# Designing a minibinder, one side chain at a time

The target was the SMODS and SLOG-associating 2TM effector domain-containing protein from Motiliproteus.

Target sequence: MNQHLSAFLKSEYQRNYRRFEDHYTKGESANNALKQAKASRIWIVGVLALLFSMHSEFYLGVGAGLIGAYFYQIVSAYMKRAQAEDVVEEVERWFKSKGVILQGKTAFLKDDDQLENPVDLFQDRIYQ

Starting binder: SKKLKKAAENVKDVLKIMADLLKKILDKKVKAGKISKKRAAKAKAVFDEDVQPILNFVDEIVKEDEEEEEEEEEEEEEEEEEEEEEDN

Computed backbone of the complex, before any changes:
């Protein structure tokens, strides 16, 4: 089980894994933000405030603000998730072309058919 | 009521203003090269899909109000008919 990666590419493996991990985390965070925003149904409060605006201009401002915040959260979270997923997929393809398969955040050598022997890309012993 | 219908129109106007603002923001990002045209279109589609539950909620409130007004008018007509029968 003493399989090795090229020491010539050590910095590239480590840099790409940091990039992958950063965007993987951003994607999960954005996905959770999207789910939380939709589950909150804060837009219901905003709509009720807008309907109550016939009593005060203050409720018009509050209602528009709540609906605006709701949609900002939804669209912003969607865009962040999509961008992060594009980067993760790009980096996964780079690793595959260099003999490494990513399952979740765990790296395996491509020759590990059963994905039983995870590798730590930051350990010097895996590089020659 | 007429006041409730007017308030419902205000909700729809707010949503239209937000749709127009989103389009302007997305167009600026596409022009700046920060997002593709395809991604901008999908973000707009996500917004449009999320608007529909809001419109449905508003329409339901207005519909329930109209049904309550119709029930009140029917009850008033029945009371007037009963009073006329008593005067006979």

All structures and binding effects described here, however believable, were computed rather than measured.

1. The first step put valine in place of Phe57, on the binder's second helix, where the ring lay against the target's Trp43, Ile44, Val47 and Leu48. Computed binding went down sharply, and the binder could not be placed reliably. Valine is also hydrophobic, but was probably too short to cover this patch.

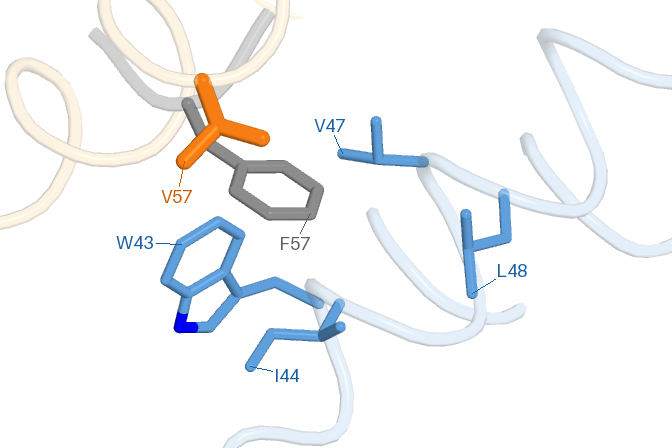
Valine (orange) in place of binder Phe57 (gray), with target Trp43, Ile44, Val47 and Leu48 (blue). Throughout, dashed lines are the polar contacts of just the one model drawn; some don't hold up in repeat predictions, and the text doesn't count them.

2. On the binder's first helix, tyrosine went in place of Ala7, which touched the target's Leu51. The replacement was predicted to be harmful. No dependable arrangement of the complex emerged, suggesting that a large ring lacked room where a methyl group had fitted.

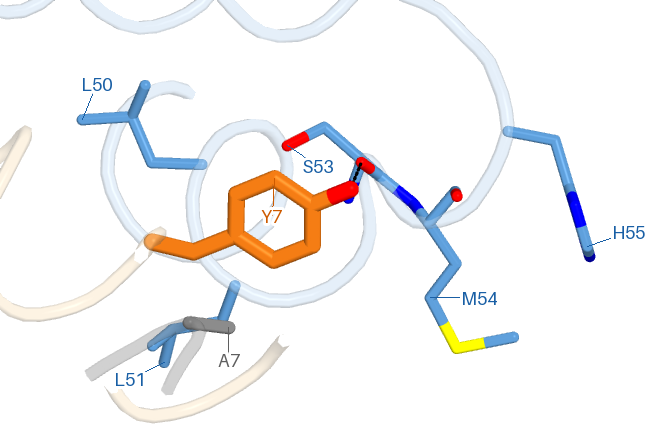
Tyrosine in place of Ala7, near target Leu50, Leu51 and Met54.

3. Next came arginine in place of Met18, a first-helix residue resting on the target's Ala64, Ile67 and Gly68. This was predicted to destabilize the complex, and the binder's position became uncertain. Burying a charge against such a nonpolar surface was the likely cost.

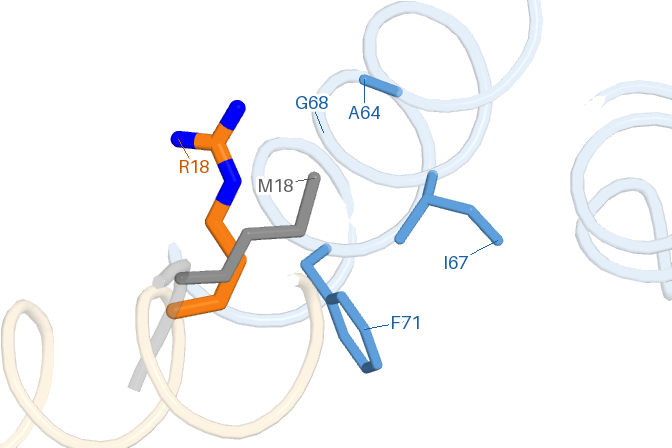
Arginine in place of Met18, with target Ala64, Ile67, Gly68 and Phe71.

4. Leucine was tried in place of Ala43, which met the target's Tyr78 from the second helix. Computed binding went up, making this the running best. Leucine kept that contact and reached the target's Val75 and Met79, probably filling hydrophobic space that alanine had left open. Elsewhere, binder Asn10 settled against target Leu60.

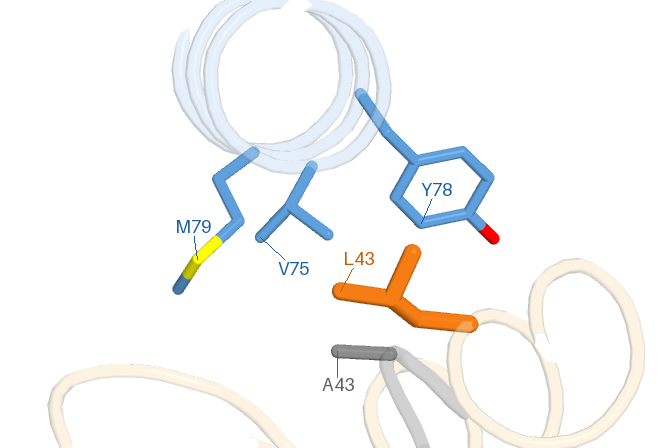
Leucine in place of Ala43, beside target Val75, Tyr78 and Met79.

5. With Leu43 carried forward, the binder received leucine in place of Phe57, whose ring now touched the target's Trp43, Val47 and Leu48. This was predicted to be very harmful. The model found no trustworthy fit, hinting that even a fairly large aliphatic group could not stand in for the flat ring.

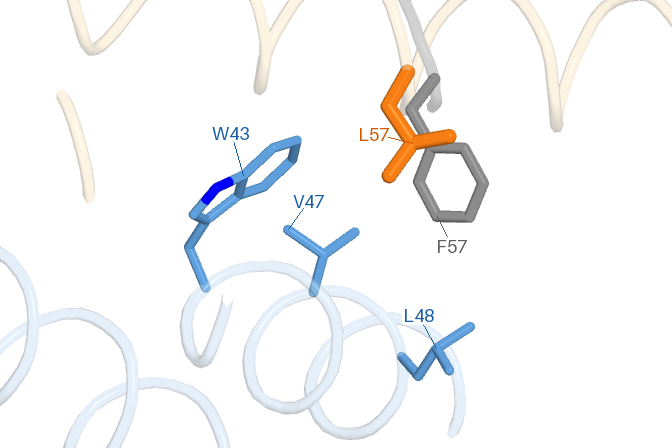
Leucine in place of Phe57, with target Trp43, Val47 and Leu48.

6. Histidine in place of Phe57 offered a different ring to the same target residues. Computed binding fell steeply, again without a reliable placement. Aromatic character alone was apparently insufficient, histidine being smaller and much more polar than phenylalanine.

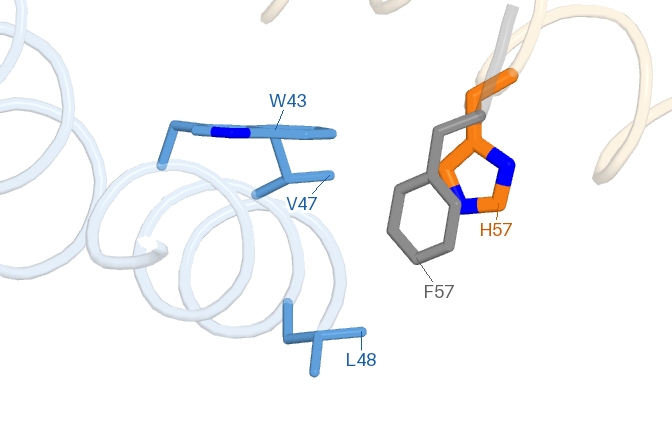
Histidine in place of Phe57, overlaid on the earlier design's pose, with target Trp43, Val47 and Leu48.

7. This step put isoleucine in place of Phe47, a second-helix residue leaning on the target's Phe71. It was predicted to destabilize the complex severely, and left the docking in doubt. A shorter, branched side chain may have been unable to reproduce the packing of ring against ring.

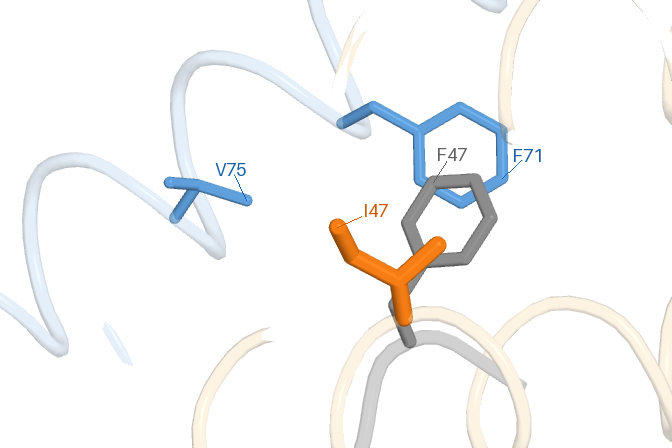
Isoleucine in place of Phe47, near target Phe71 and Val75.

8. Glutamine went in place of Leu15, on the first helix, which only grazed the target's Ile67 and Phe71. The replacement was predicted to be very harmful, and no convincing complex formed in the model. Such light contacts do not explain so large a loss; perhaps the leucine also helped hold the binder's helices together.

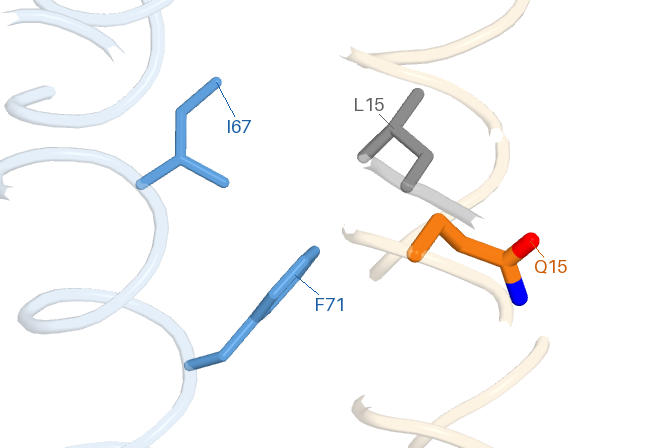
Glutamine in place of Leu15, with target Ile67 and Phe71.

9. Tyrosine was introduced in place of Met18, which in the running best lay on the target's Ile67 and Gly68. Computed binding rose sharply, and the replacement was kept. Tyrosine preserved those contacts and hydrogen-bonded to the backbone of target Ala64. The small alanine and glycine there probably left room for a ring and access to the main chain. Binder Leu4 also gained contact with target Leu51, and binder Arg39 a salt bridge to target Glu89, while binder Asp50 eased away from target Phe71.

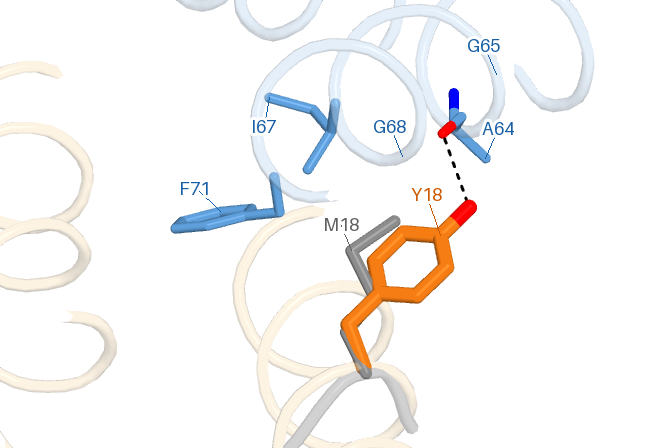
Tyrosine in place of Met18, beside target Ala64, Ile67 and Gly68.

10. The design carrying Leu43 and Tyr18 then took methionine in place of Ile54, a second-helix residue touching the target's Trp43 and Phe71. This was predicted to be harmless but no real gain, so isoleucine stayed. Methionine additionally reached the target's Val47 and Tyr70, and binder Asp50 hydrogen-bonded to that tyrosine. However, binder Leu4 and Val51 lost their respective contacts with target Leu51 and Phe71, so gains and losses may have cancelled.

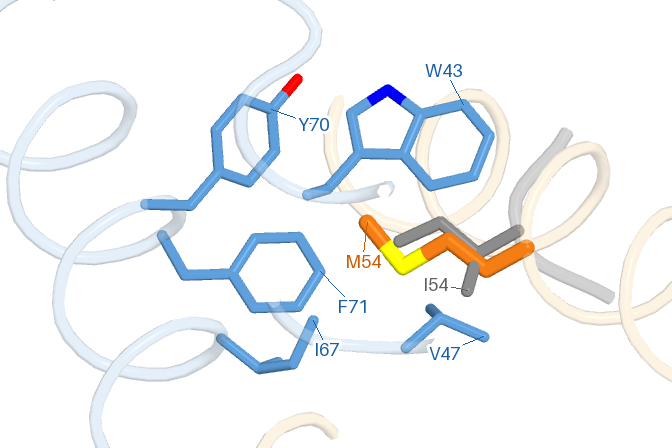
Methionine in place of Ile54, with target Trp43, Val47, Tyr70 and Phe71.

11. One helical turn away, lysine went in place of Asp50, which only brushed the target's Lys38, Tyr70, Phe71 and Ile74. The replacement was predicted to stabilize the complex and joined the running best. Lysine lay against the target's Lys38, Tyr70 and Phe71. With a like charge as its neighbour, the benefit more plausibly came from its long hydrocarbon stem than from electrostatic attraction.

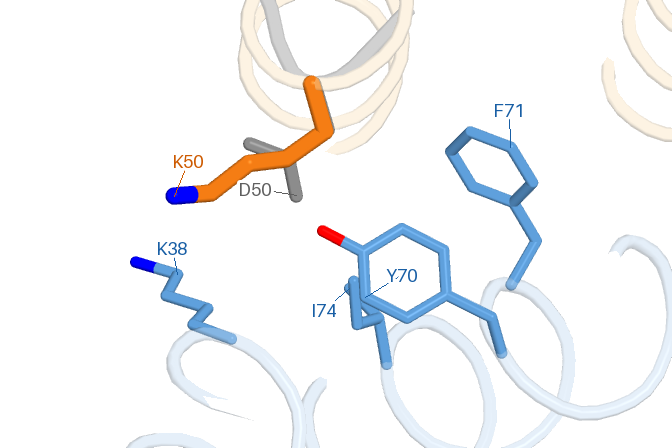
Lysine in place of Asp50, near target Lys38, Tyr70, Phe71 and Ile74.

12. Tryptophan followed in place of Lys50, the binder residue now contacting target Lys38, Tyr70 and Phe71. Computed binding dropped a long way, and the binder had no well-defined position. The site may accommodate a slim, flexible chain more easily than a rigid double ring.

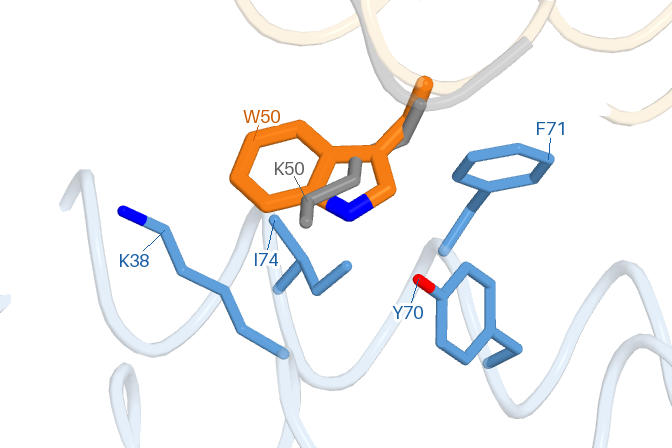
Tryptophan in place of Lys50, with target Lys38, Tyr70, Phe71 and Ile74.

13. Also on the second helix, tyrosine was tried in place of Val46, which scarcely reached the target's Lys38 and Ile74. This was predicted to be very harmful. Tyrosine made fuller contact with both, but the binder's Leu4, Leu43 and Lys50 lost their packing against target Leu51, Met79 and Lys38, respectively. The added bulk probably shifted the binder at the expense of its overall fit.

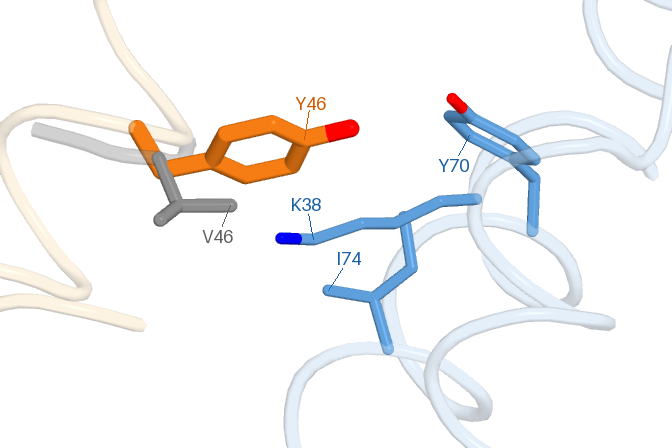
Tyrosine in place of Val46, beside target Lys38, Tyr70 and Ile74.

14. Leucine went in place of Lys29, which rested on the target's Met79 from late in the first helix. It was predicted to destabilize the complex greatly. Leucine still touched that methionine, but binder Leu43 no longer did. The two leucines may have competed for it, though the contacts hardly account for the size of the effect.

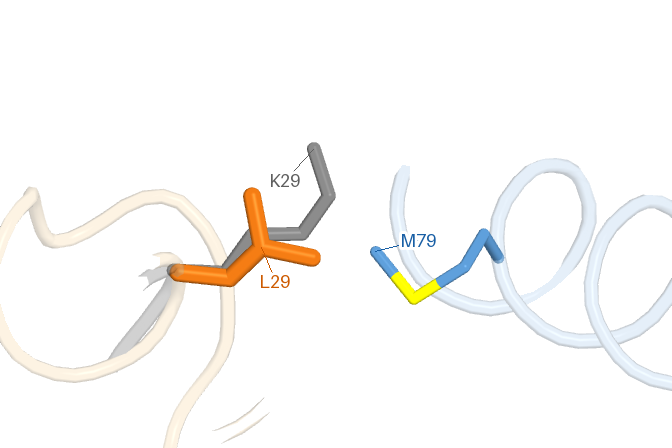
Leucine in place of Lys29, with target Met79.

15. This step put glutamine in place of Phe57, then covering the target's Trp43, Ile44, Val47 and Leu48. Computed binding went down steeply. Glutamine kept only a faint touch on Trp43, and a new hydrogen bond from binder Asn10 to target Ser53 did not compensate. As with valine, leucine and histidine, losing the broad nonpolar ring was the likely cause.

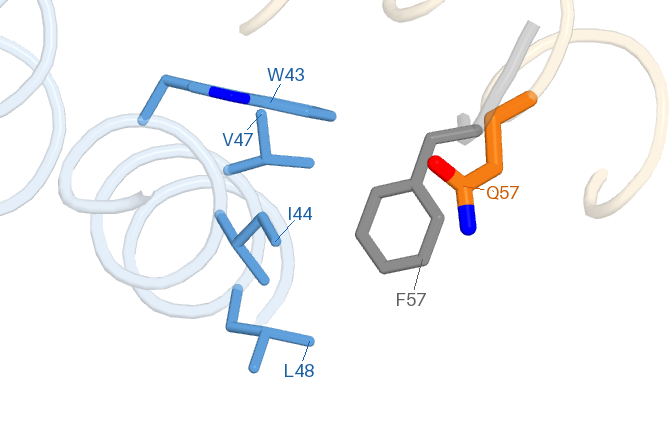
Glutamine in place of Phe57, near target Trp43, Ile44, Val47 and Leu48.

16. Isoleucine was tried in place of Leu43, which nestled against the target's Val75, Tyr78 and Met79. The replacement was predicted to be harmful, so leucine remained. Isoleucine touched the same residues, but contacts moved elsewhere. Binder Tyr18 and Val46 gained packing on target Ala64 and Tyr78, respectively, while binder Leu4 and Ile35 lost theirs on target Leu51 and Met79. Binder Arg39 traded a backbone hydrogen bond with target Tyr78 for one to the main chain of target Ala82. Branching closer to the backbone may have changed how the helix sat.

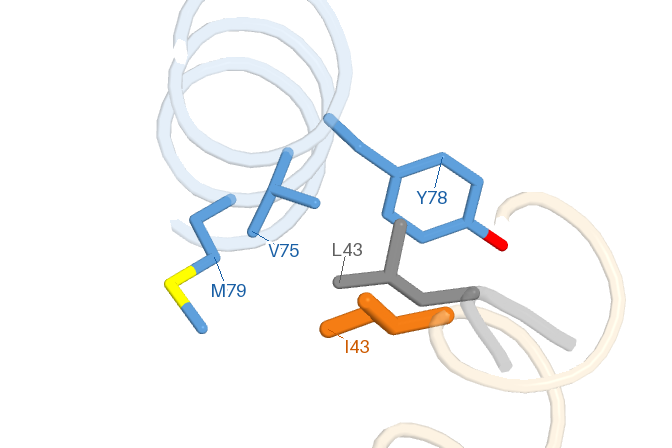
Isoleucine in place of Leu43, with target Val75, Tyr78 and Met79.

The best design overall came from step 11 and combined leucine in place of Ala43, tyrosine in place of Met18 and lysine in place of Asp50. Its computed binding was far above the starting binder's, and its interface was modelled with confidence.

Final binder: SKKLKKAAENVKDVLKIYADLLKKILDKKVKAGKISKKRAAKLKAVFDEKVQPILNFVDEIVKEDEEEEEEEEEEEEEEEEEEEEEDN

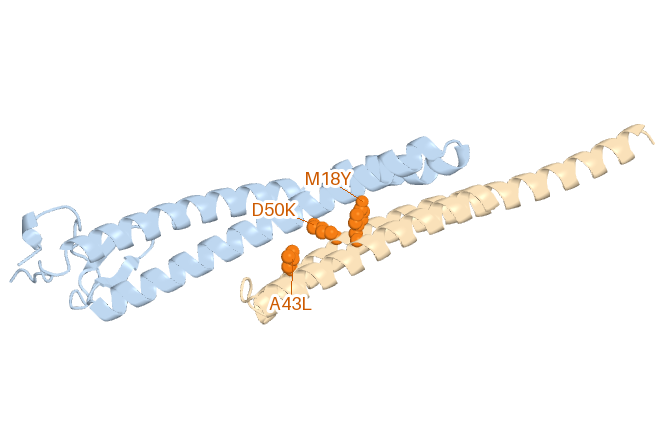
The final complex, with the target in pale blue, the binder in pale orange, and binder Tyr18, Leu43 and Lys50 as orange spheres.

Against this target, the predictions favored two helices presenting a long, mostly hydrophobic face. They preferred phenylalanine at binder position 57, over the target patch around Trp43, and at 47, against target Phe71, with leucine retained at 15. The gains came from leucine at 43 beside target Val75, Tyr78 and Met79, tyrosine at 18 reaching the backbone of target Ala64, and a flexible lysine at 50 along target Tyr70 and Phe71. Binder position 54 accepted isoleucine or methionine. Binder Arg39 formed salt bridges with target Glu85, Asp86 and Glu89, although its importance was never tested.

In the binder, the predictions argued against smaller or polar side chains at 57, glutamine at 15, arginine at 18, leucine at 29, isoleucine at 43 or 47, and large rings at 7, 46 or 50. They favored extra bulk where it added packing while leaving the rest of the interface largely in place.